Q: The target is a winged helix-turn-helix domain-containing protein from the TACK group: MPRFPSWYIIYQILKGENRVMTEQEIYEKARAIDPMISISDVEKALMKLELNGKIRVYEGSKKGILNVELAEGTSFLTPDEE

The starting binder is a nanobody, numbered sequentially like the target: QVQLQESGGGLVQPGGSLRLSCAASGRIPSILSMSWFRQAPGKEREFVAVAVVNSNVKFYADSVQGRFTVSRDDAKNTVYLQMNSLKPEDTAVYYCAITLRLPDGTPRRYWGQGTQVTVSA

Predicted complex (target, then binder):
């Protein structure tokens, strides 16, 4: 059975929503696609995407809440590199 | 309790098209997504497509990307799968699934009965 990596699912969510999203919003939509995704899977996926220049992650004005958005002009990953 | 009813399956020649429908009824708490899976004889059930509720996010298996389109009619709690350019390897039982947010916050998937799609010359 083919399986998609969590980072790929999360990246598709960010591209489809095309807005700043919180980590919790991303988690909720990821679980809507694959109920088996954990918050740990999301955190690892966000780290991978950020390290590869696909997204920016930052704490906004609300303490403890991470904001995530696409980083423009960068394309370092494909699904087969996971 | 939620109930799912698929329809639209059948026998079609390669290159043909079918449109599947799945209507959800009953007590329906917060819907997170509506999706399609399929299971060919002797194979494990596999993901086909999902439409995320309150979002433009749609996600497809690579094998159907560009040929299949998922859509929703929210007023009818119905999800559709438009299947074009059908191939013999698309032959399977197609299952509708709905992912709900339970009161405790847990996502839970519910399955329909399935509808047979057969692509044969």
């Amino acid at each position: 059975m083919p399986r998609f990596p969590s980072w790929y699912i999360i990246y598709q969510i960010l591209k489809g929503e095309n807005r700043v999203m919180t980590e919790q919003e991303i988690y909720e939509k990821a679980r809507a696609i694959d109920p088996m995704i954990s918050i740990s899977d999301v955190e690892k996926a966000l780290m991978k995407l950020e390290l590869n220049g696909k997204i920016r992650v930052y704490e906004g004005s609300k303490k403890g809440i991470l904001n995530v958005e696409l980083a423009e002009g960068t394309s370092f990953l494909t699904p087969d590199e996971e | 309790q939620v109930q799912l009813q698929e329809s639209g399956g059948g026998l079609v020649q390669p290159g043909g098209s079918l449109r599947l429908s799945c209507a959800a009824s009953g007590r329906i708490p917060s819907i997170l997504s509506m999706s399609w899976f399929r299971q060919a004889p002797g194979k494990e059930r596999e993901f086909v497509a999902v439409a995320v509720v309150n979002s433009n996010v749609k996600f497809y298996a690579d094998s159907v990307q560009g040929r299949f389109t998922v859509s929703r009619d929210d007023a009818k709690n119905t999800v559709y799968l438009q299947m074009n350019s059908l191939k013999p390897e698309d032959t399977a039982v197609y299952y509708c699934a709905i992912t709900l947010r339970l009161p405790d916050g847990t996502p839970r998937r519910y399955w329909g009965q399935g509808t047979q799609v057969t692509v044969s010359a």

A: All structures and binding effects here are computed, not measured.

Q: Is R109→K worth making in the binder's CDR3? The starting design has no reliable pose, so R109 has no assigned partner.

A: Not for binding; little change is expected. The pose stays uncertain with lysine, which keeps the positive charge. The starting sequence remains the working design.

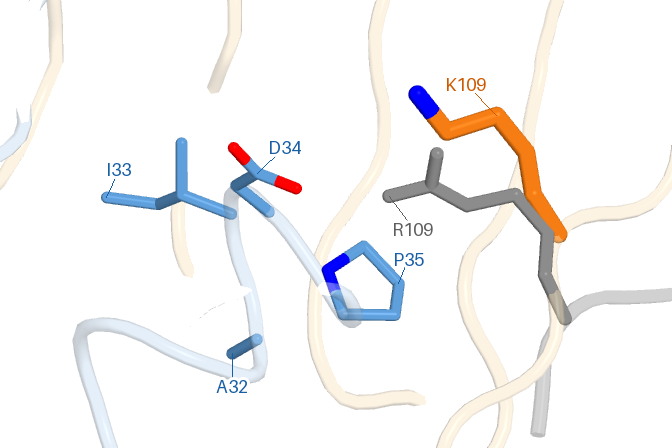
Binder edit R109→K near target A32, I33, D34 and P35, with old side chains in gray, new ones in orange and target residues in blue. Here and below, any dashes link polar atoms that lie close in one sampled model; the description keeps to bonds found in a majority of the models.

Q: The binder's L32 and S33 sit in CDR1, their contacts unknown. Would L32→Y + S33→W raise or lower binding?

A: Lower it, the predictions say. Neighboring aromatics add considerable bulk, but no dependable pose shows whether that is the cause. Both edits are dropped.

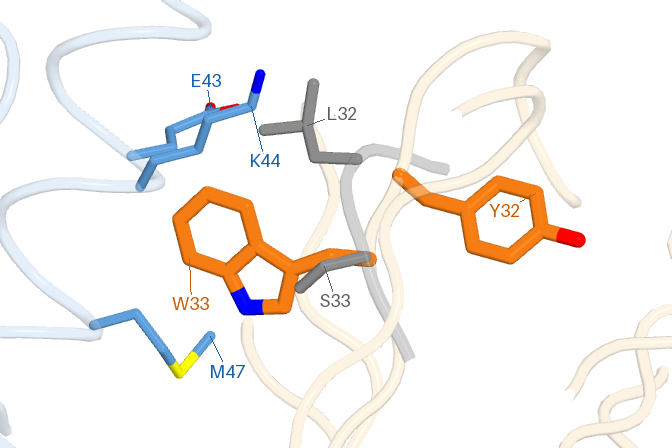
L32→Y + S33→W with target E43, K44 and M47, the old binder laid onto the new pose.

Q: If we introduce S33→T + V57→T, at CDR1 and CDR2 positions with no established contacts, should the binder improve?

A: No, expect no meaningful change. The first edit adds a methyl and the second swaps a methyl for a hydroxyl. These modest changes leave the pose unresolved, and neither is kept.

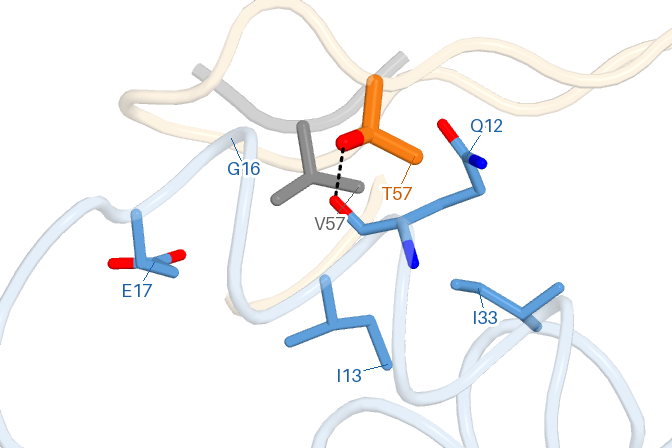
V57→T with target Q12, I13, G16, E17 and I33.

Q: How does S55→E + F59→D compare with the working design? Neither CDR2 residue has a known partner.

A: It is predicted to bind more weakly, still without a trustworthy pose. Added negative charge or the loss of a hydrophobic side chain could be responsible. The pair is discarded.

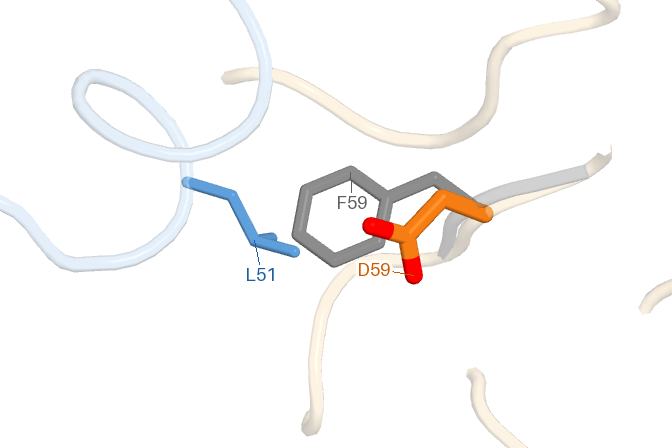
F59→D with target L51, the old binder laid onto the new pose.

Q: What about R101→T in CDR3, where the arginine's contacts are undetermined? Worth it?

A: Not for binding; it is predicted to stay about level. Threonine removes a long, charged side chain, but an uncertain pose says little about what that charge can do. R101 stays.

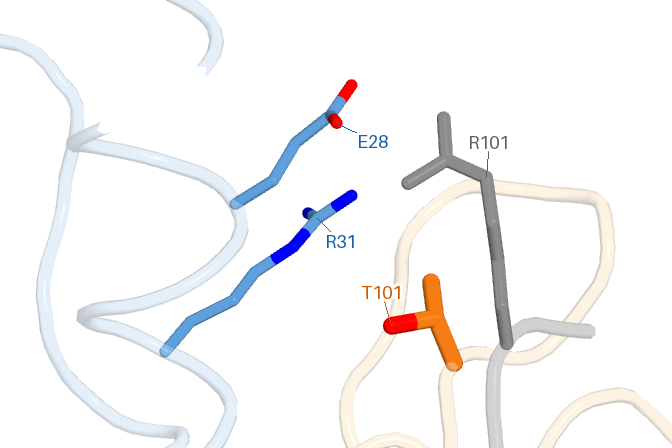
R101→T with target E28 and R31.

Q: Would N54→Q raise or lower binding? This CDR2 asparagine has no identified contact.

A: Neither; the prediction is about the same. Glutamine offers the same amide on a longer arm, and the pose remains unsettled. The working design keeps N54.

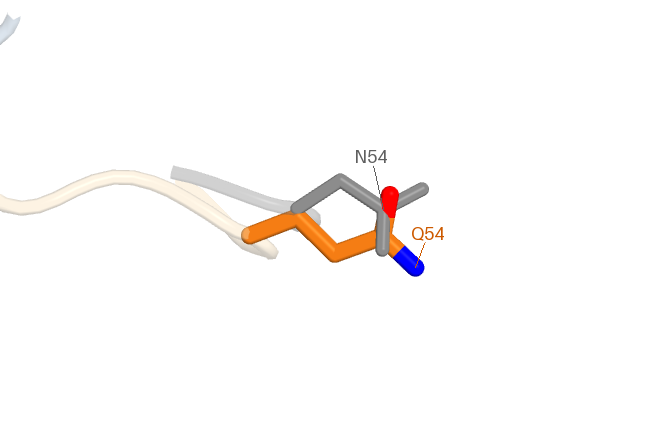
N54→Q, with no target residue close enough to be drawn.

Q: Should we expect improvement from T106→R + P107→L, at CDR3 positions not yet placed against the target?

A: No, expect a decline. Both side chains grow, and losing proline may loosen the loop, but no reliable contacts emerge to explain the result. Neither edit is kept.

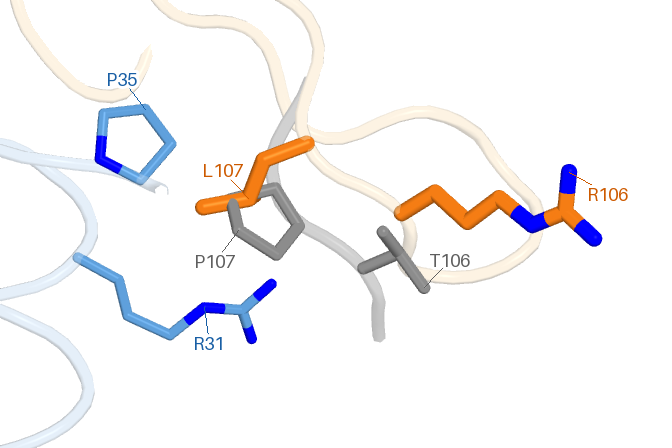
T106→R + P107→L with target R31 and P35.

Q: Describe how V53→D + P107→W compares. The old residues, in CDR2 and CDR3, have no defined partners.

A: Its predicted binding is weaker, and its pose is uncertain. This pair also enlarges binder position 107, so bulk there may be unwelcome, though the new aspartate could equally be responsible. It is set aside.

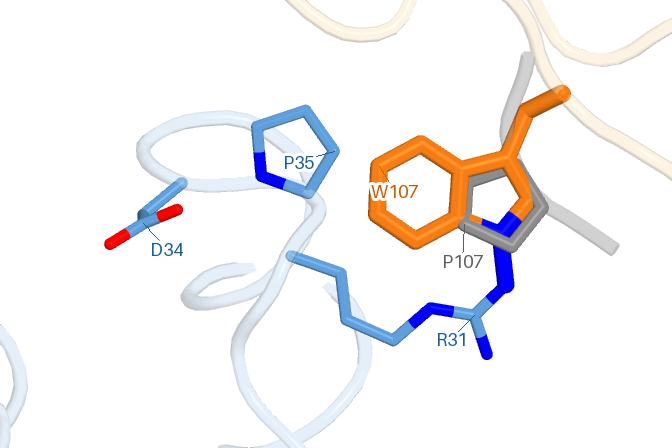
P107→W with target R31, D34 and P35.

Q: Is V52→A worth it? The contacts of this CDR2 valine are unresolved.

A: Not for binding; no real change is expected. The alanine grazes target I33, apparently too lightly to offer an advantage. V52 stays.

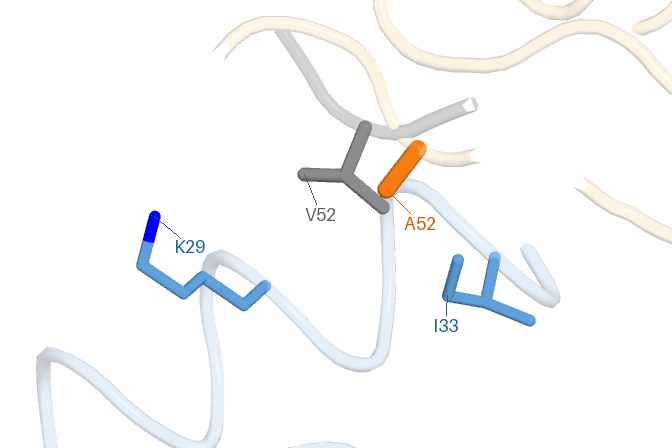
V52→A with target K29 and I33.

Q: Would L32→F alone raise or lower binding? This CDR1 leucine still has no assigned contact.

A: Lower it, according to the prediction. There is no dependable pose, but together with the earlier tyrosine design, this suggests that binder position 32 accommodates aromatic rings poorly. Leucine is retained.

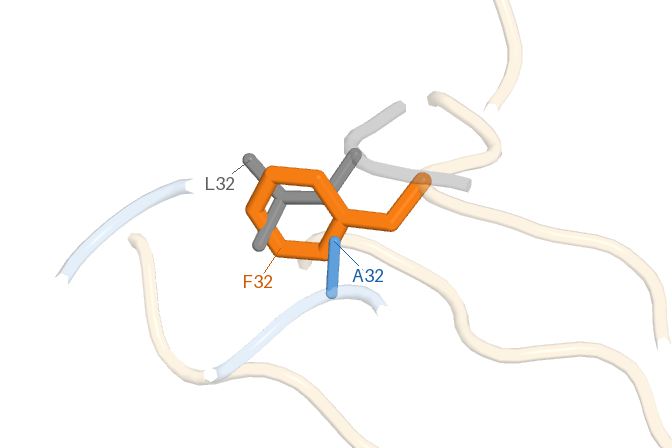
L32→F with target A32.

Q: If we introduce F59→L in CDR2, where the phenylalanine has no established partner, should the binder improve?

A: Yes, a large improvement is expected. A defined pose appears, with L59 nestled against target F4 in a loop and the helical residues Y8, Q12 and I33. Leucine probably fits this largely hydrophobic patch better than a broad, rigid ring, while keeping the nonpolar surface that aspartate lacked. This becomes the working design.

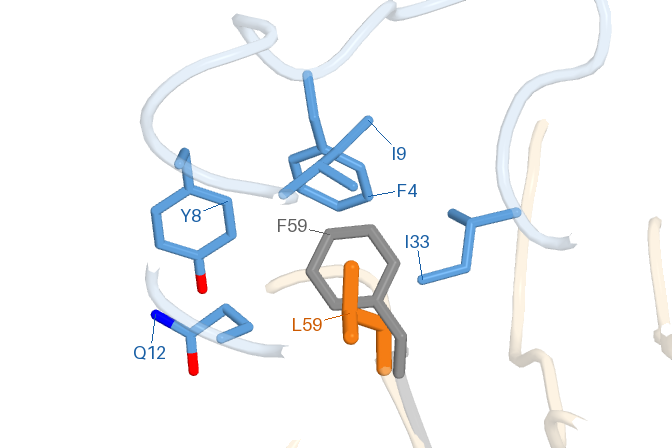
F59→L with target F4, Y8, I9, Q12 and I33.

Q: How does V53→L + R109→F compare? Binder V53 brushes target K29, while R109 hydrogen-bonds to the backbone of target I33 and rests against P35.

A: It is predicted to bind more weakly. L53 makes no lasting contact, and F109 lies against target M1 instead. The binder also loses R101's salt bridge to target E28 and G105's backbone hydrogen bond to target R31. Phenylalanine cannot replace arginine's hydrogen bond, which may unsettle CDR3, but the edits are not separated. Both are dropped.

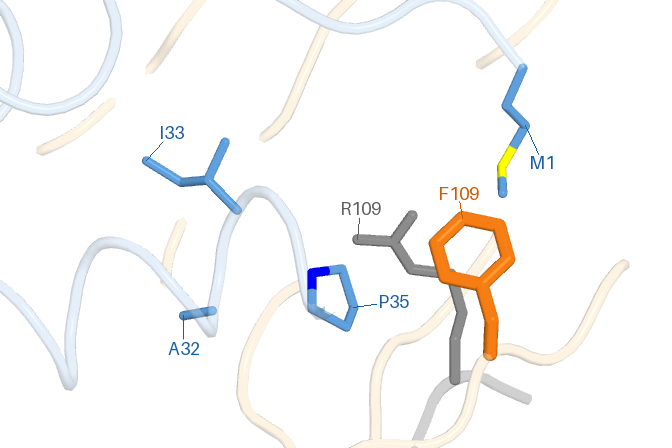
R109→F with target M1, A32, I33 and P35.

Q: Is T99→V + T106→S worth making in CDR3? Binder T99 only skims target R31, A32 and P35, and T106 has no consistent contact.

A: Probably, yes. A gain in binding is predicted. V99 settles against target P35, and S106 lightly touches target R31. Binder L59 trades target I33 for I9, while S33 loses its packing against target A32 and G105 its backbone hydrogen bond to target R31. Replacing threonine's hydroxyl with a methyl plausibly suits the nonpolar proline ring, though either edit could contribute. Both join the working design.

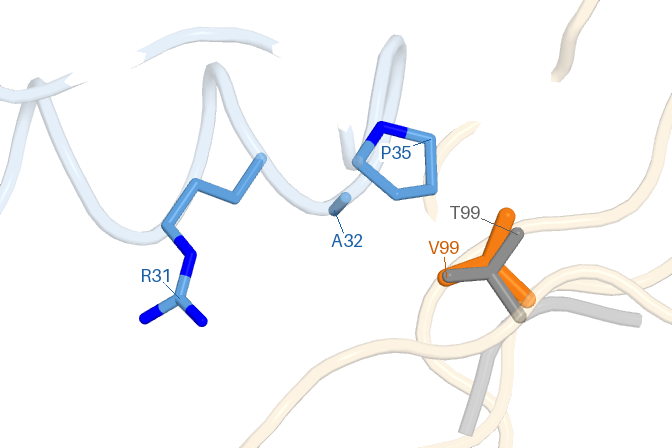
T99→V with target R31, A32 and P35.

Q: Binder S55, in CDR2, hydrogen-bonds to target E17. Would S55→L raise or lower binding?

A: Lower it, the model suggests. Leucine leans on target K29 but cannot make that hydrogen bond. Binder V57 loses target I13 and G16, and L59 shifts from target I9 back to I33. A small hydroxyl seems better suited beside the glutamate, which also fits the earlier decline with an acidic residue at 55. Serine stays.

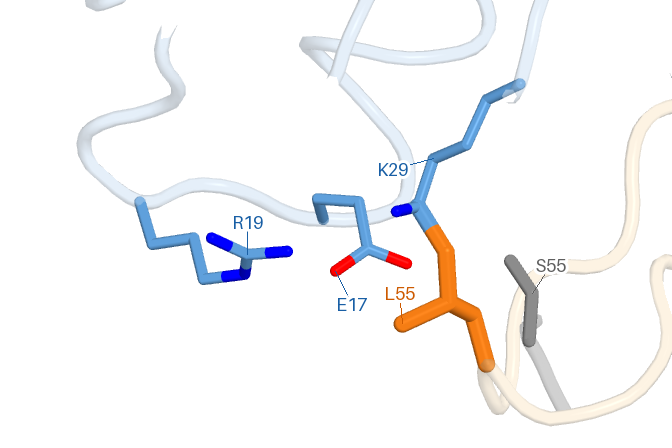
S55→L with target E17, R19 and K29.

Q: Should V52→Q + L59→V improve the binder? In CDR2, V52 sits against target I33, and L59 against target F4, I9 and Q12.

A: No, expect a decline. Q52 keeps target I33 and adds a hydrogen bond to the backbone of target K29. V59 touches target F4, Y8 and Q12, and binder V50 gains target I33. The contacts alone do not explain the result; valine may fill the patch less well, or glutamine may be costly to bury. Neither is kept.

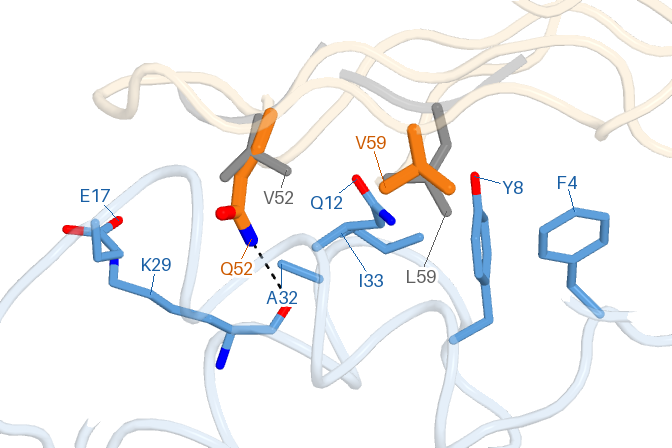
V52→Q + L59→V with target F4, Y8, Q12, E17, K29, A32 and I33.

Q: Describe how G105→D + P107→A compares. In CDR3, G105 just reaches target R31, and P107 lies against target R31 and P35.

A: It is predicted to bind more tightly. D105 forms a salt bridge and a backbone hydrogen bond with target R31, while the small A107 preserves proline's contacts. Binder S33, F37 and V50 gain packing against target A32, M1 and I33, respectively. Charge pairing is a plausible reason, though alanine may also help the loop settle. Both edits enter the working design.

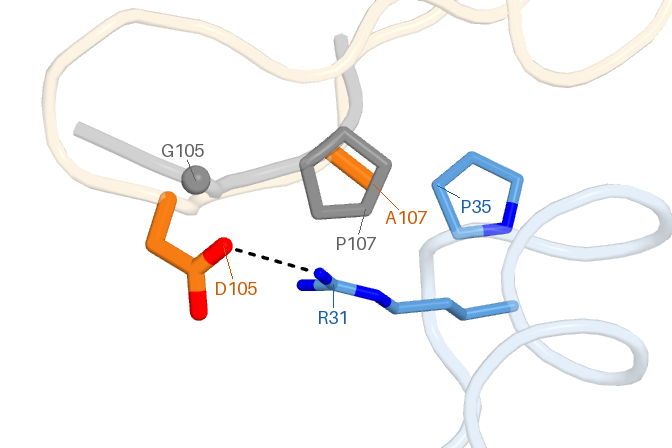
G105→D + P107→A with target R31 and P35.

Q: Is L32→D + S106→D worth it? Binder L32 rests on target A32, and S106 grazes target R31.

A: Probably not; binding is predicted to fall sharply. D32 still meets target A32, but puts a charge against a methyl group, near the acidic target E28. D106 finds no stable partner, so another acid near target R31 does not guarantee a salt bridge. Either edit could be costly, and both are discarded.

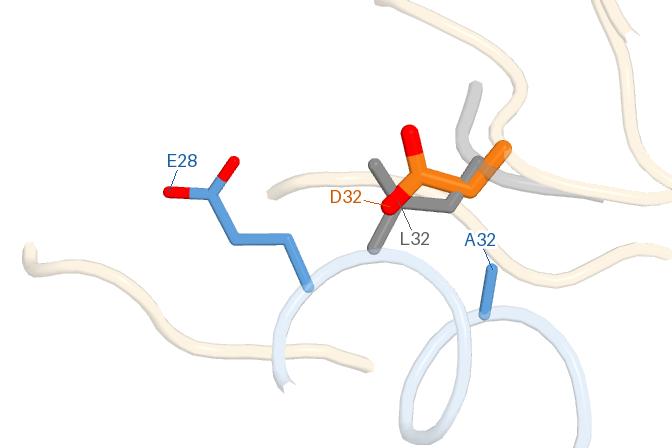
L32→D with target E28 and A32.

Q: Would S33→P + S55→A raise or lower binding? Binder S33 touches target A32 and hydrogen-bonds to its backbone, and S55 hydrogen-bonds to target E17.

A: Lower it greatly, by the prediction. The pose is no longer reliable. Both hydroxyls are gone, and proline also constrains the CDR1 backbone, so the design may have lost polar anchors in both loops. The serines stay.

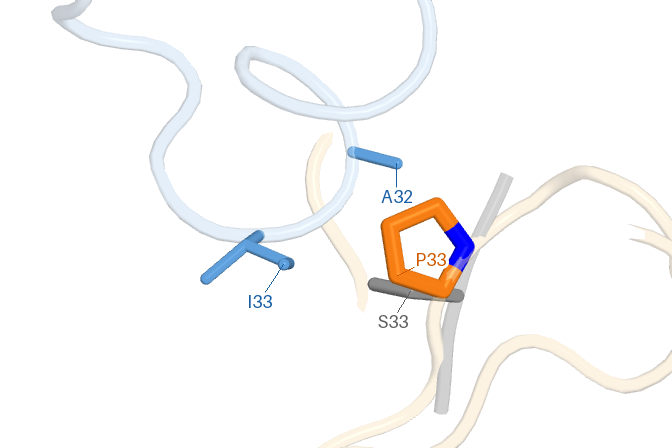
S33→P with target A32 and I33, the variant laid onto the earlier design's pose.

Q: If we introduce L32→D + N54→R, should the binder improve? Its L32 contacts target A32, and N54 brushes target K29.

A: No, expect a steep decline. D32 remains against target A32, while R54 has no persistent contact. Binder R45 picks up target M1, but S33 loses its packing against target A32 and A107 loses target R31. Both designs carrying D32 fare much worse, which points to the aspartate without isolating it; arginine near target K29 may also be unfavorable. Neither edit is kept.

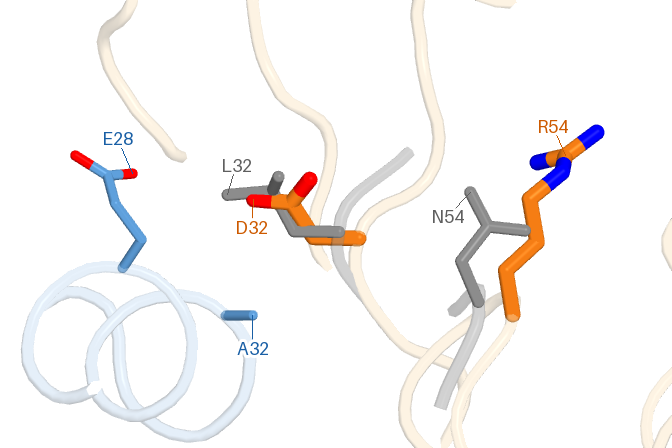
L32→D + N54→R with target E28 and A32.

Q: Which design comes out best overall?

A: The one carrying F59→L + T99→V + G105→D + T106→S + P107→A. It is predicted to bind far better than the start, with moderate confidence in the interface.

Its sequence is: QVQLQESGGGLVQPGGSLRLSCAASGRIPSILSMSWFRQAPGKEREFVAVAVVNSNVKLYADSVQGRFTVSRDDAKNTVYLQMNSLKPEDTAVYYCAIVLRLPDDSARRYWGQGTQVTVSA

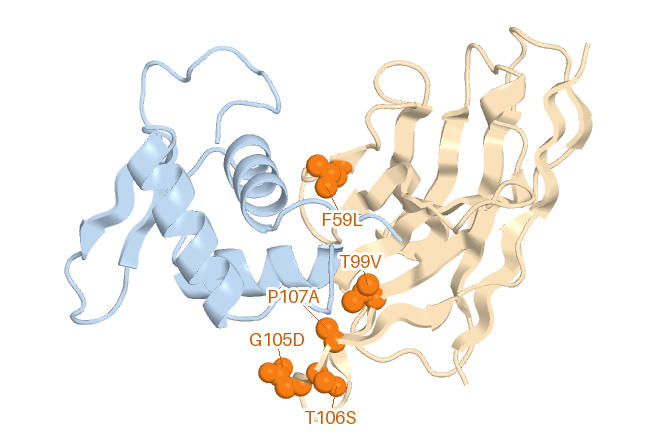
The whole final complex, with the target in pale blue, the binder in pale orange and side chains that differ from the start as orange spheres.

Q: What does this target want from a binder?

A: The predictions favor compact hydrophobic side chains surrounded by well-placed polar ones. The clearest case is leucine at binder position 59, against target F4, Q12 and I33. Binder V50 and V52 also cover target I33, V57 meets target I13, G16 and E17, and L32 meets target A32. In CDR3, V99 and A107 lie against target P35. The framework contributes too, with F37 and E44 at target M1 and F47 at target F4.

For polar contacts, the predictions favor binder S33 bonding to the target's A32 backbone, S55 to target E17, and R109 to the target's I33 backbone. Binder R101 pairs with target E28 but sits near the like-charged target R31, which binder D105 engages.

They disfavor aromatics or aspartate at binder position 32, replacing the serines at 33 and 55 with nonpolar residues, bulk at 107, and phenylalanine at 59 or 109. Many of these lessons come from paired edits or uncertain poses, so the best-supported single preferences are L32, S55 and, above all, L59.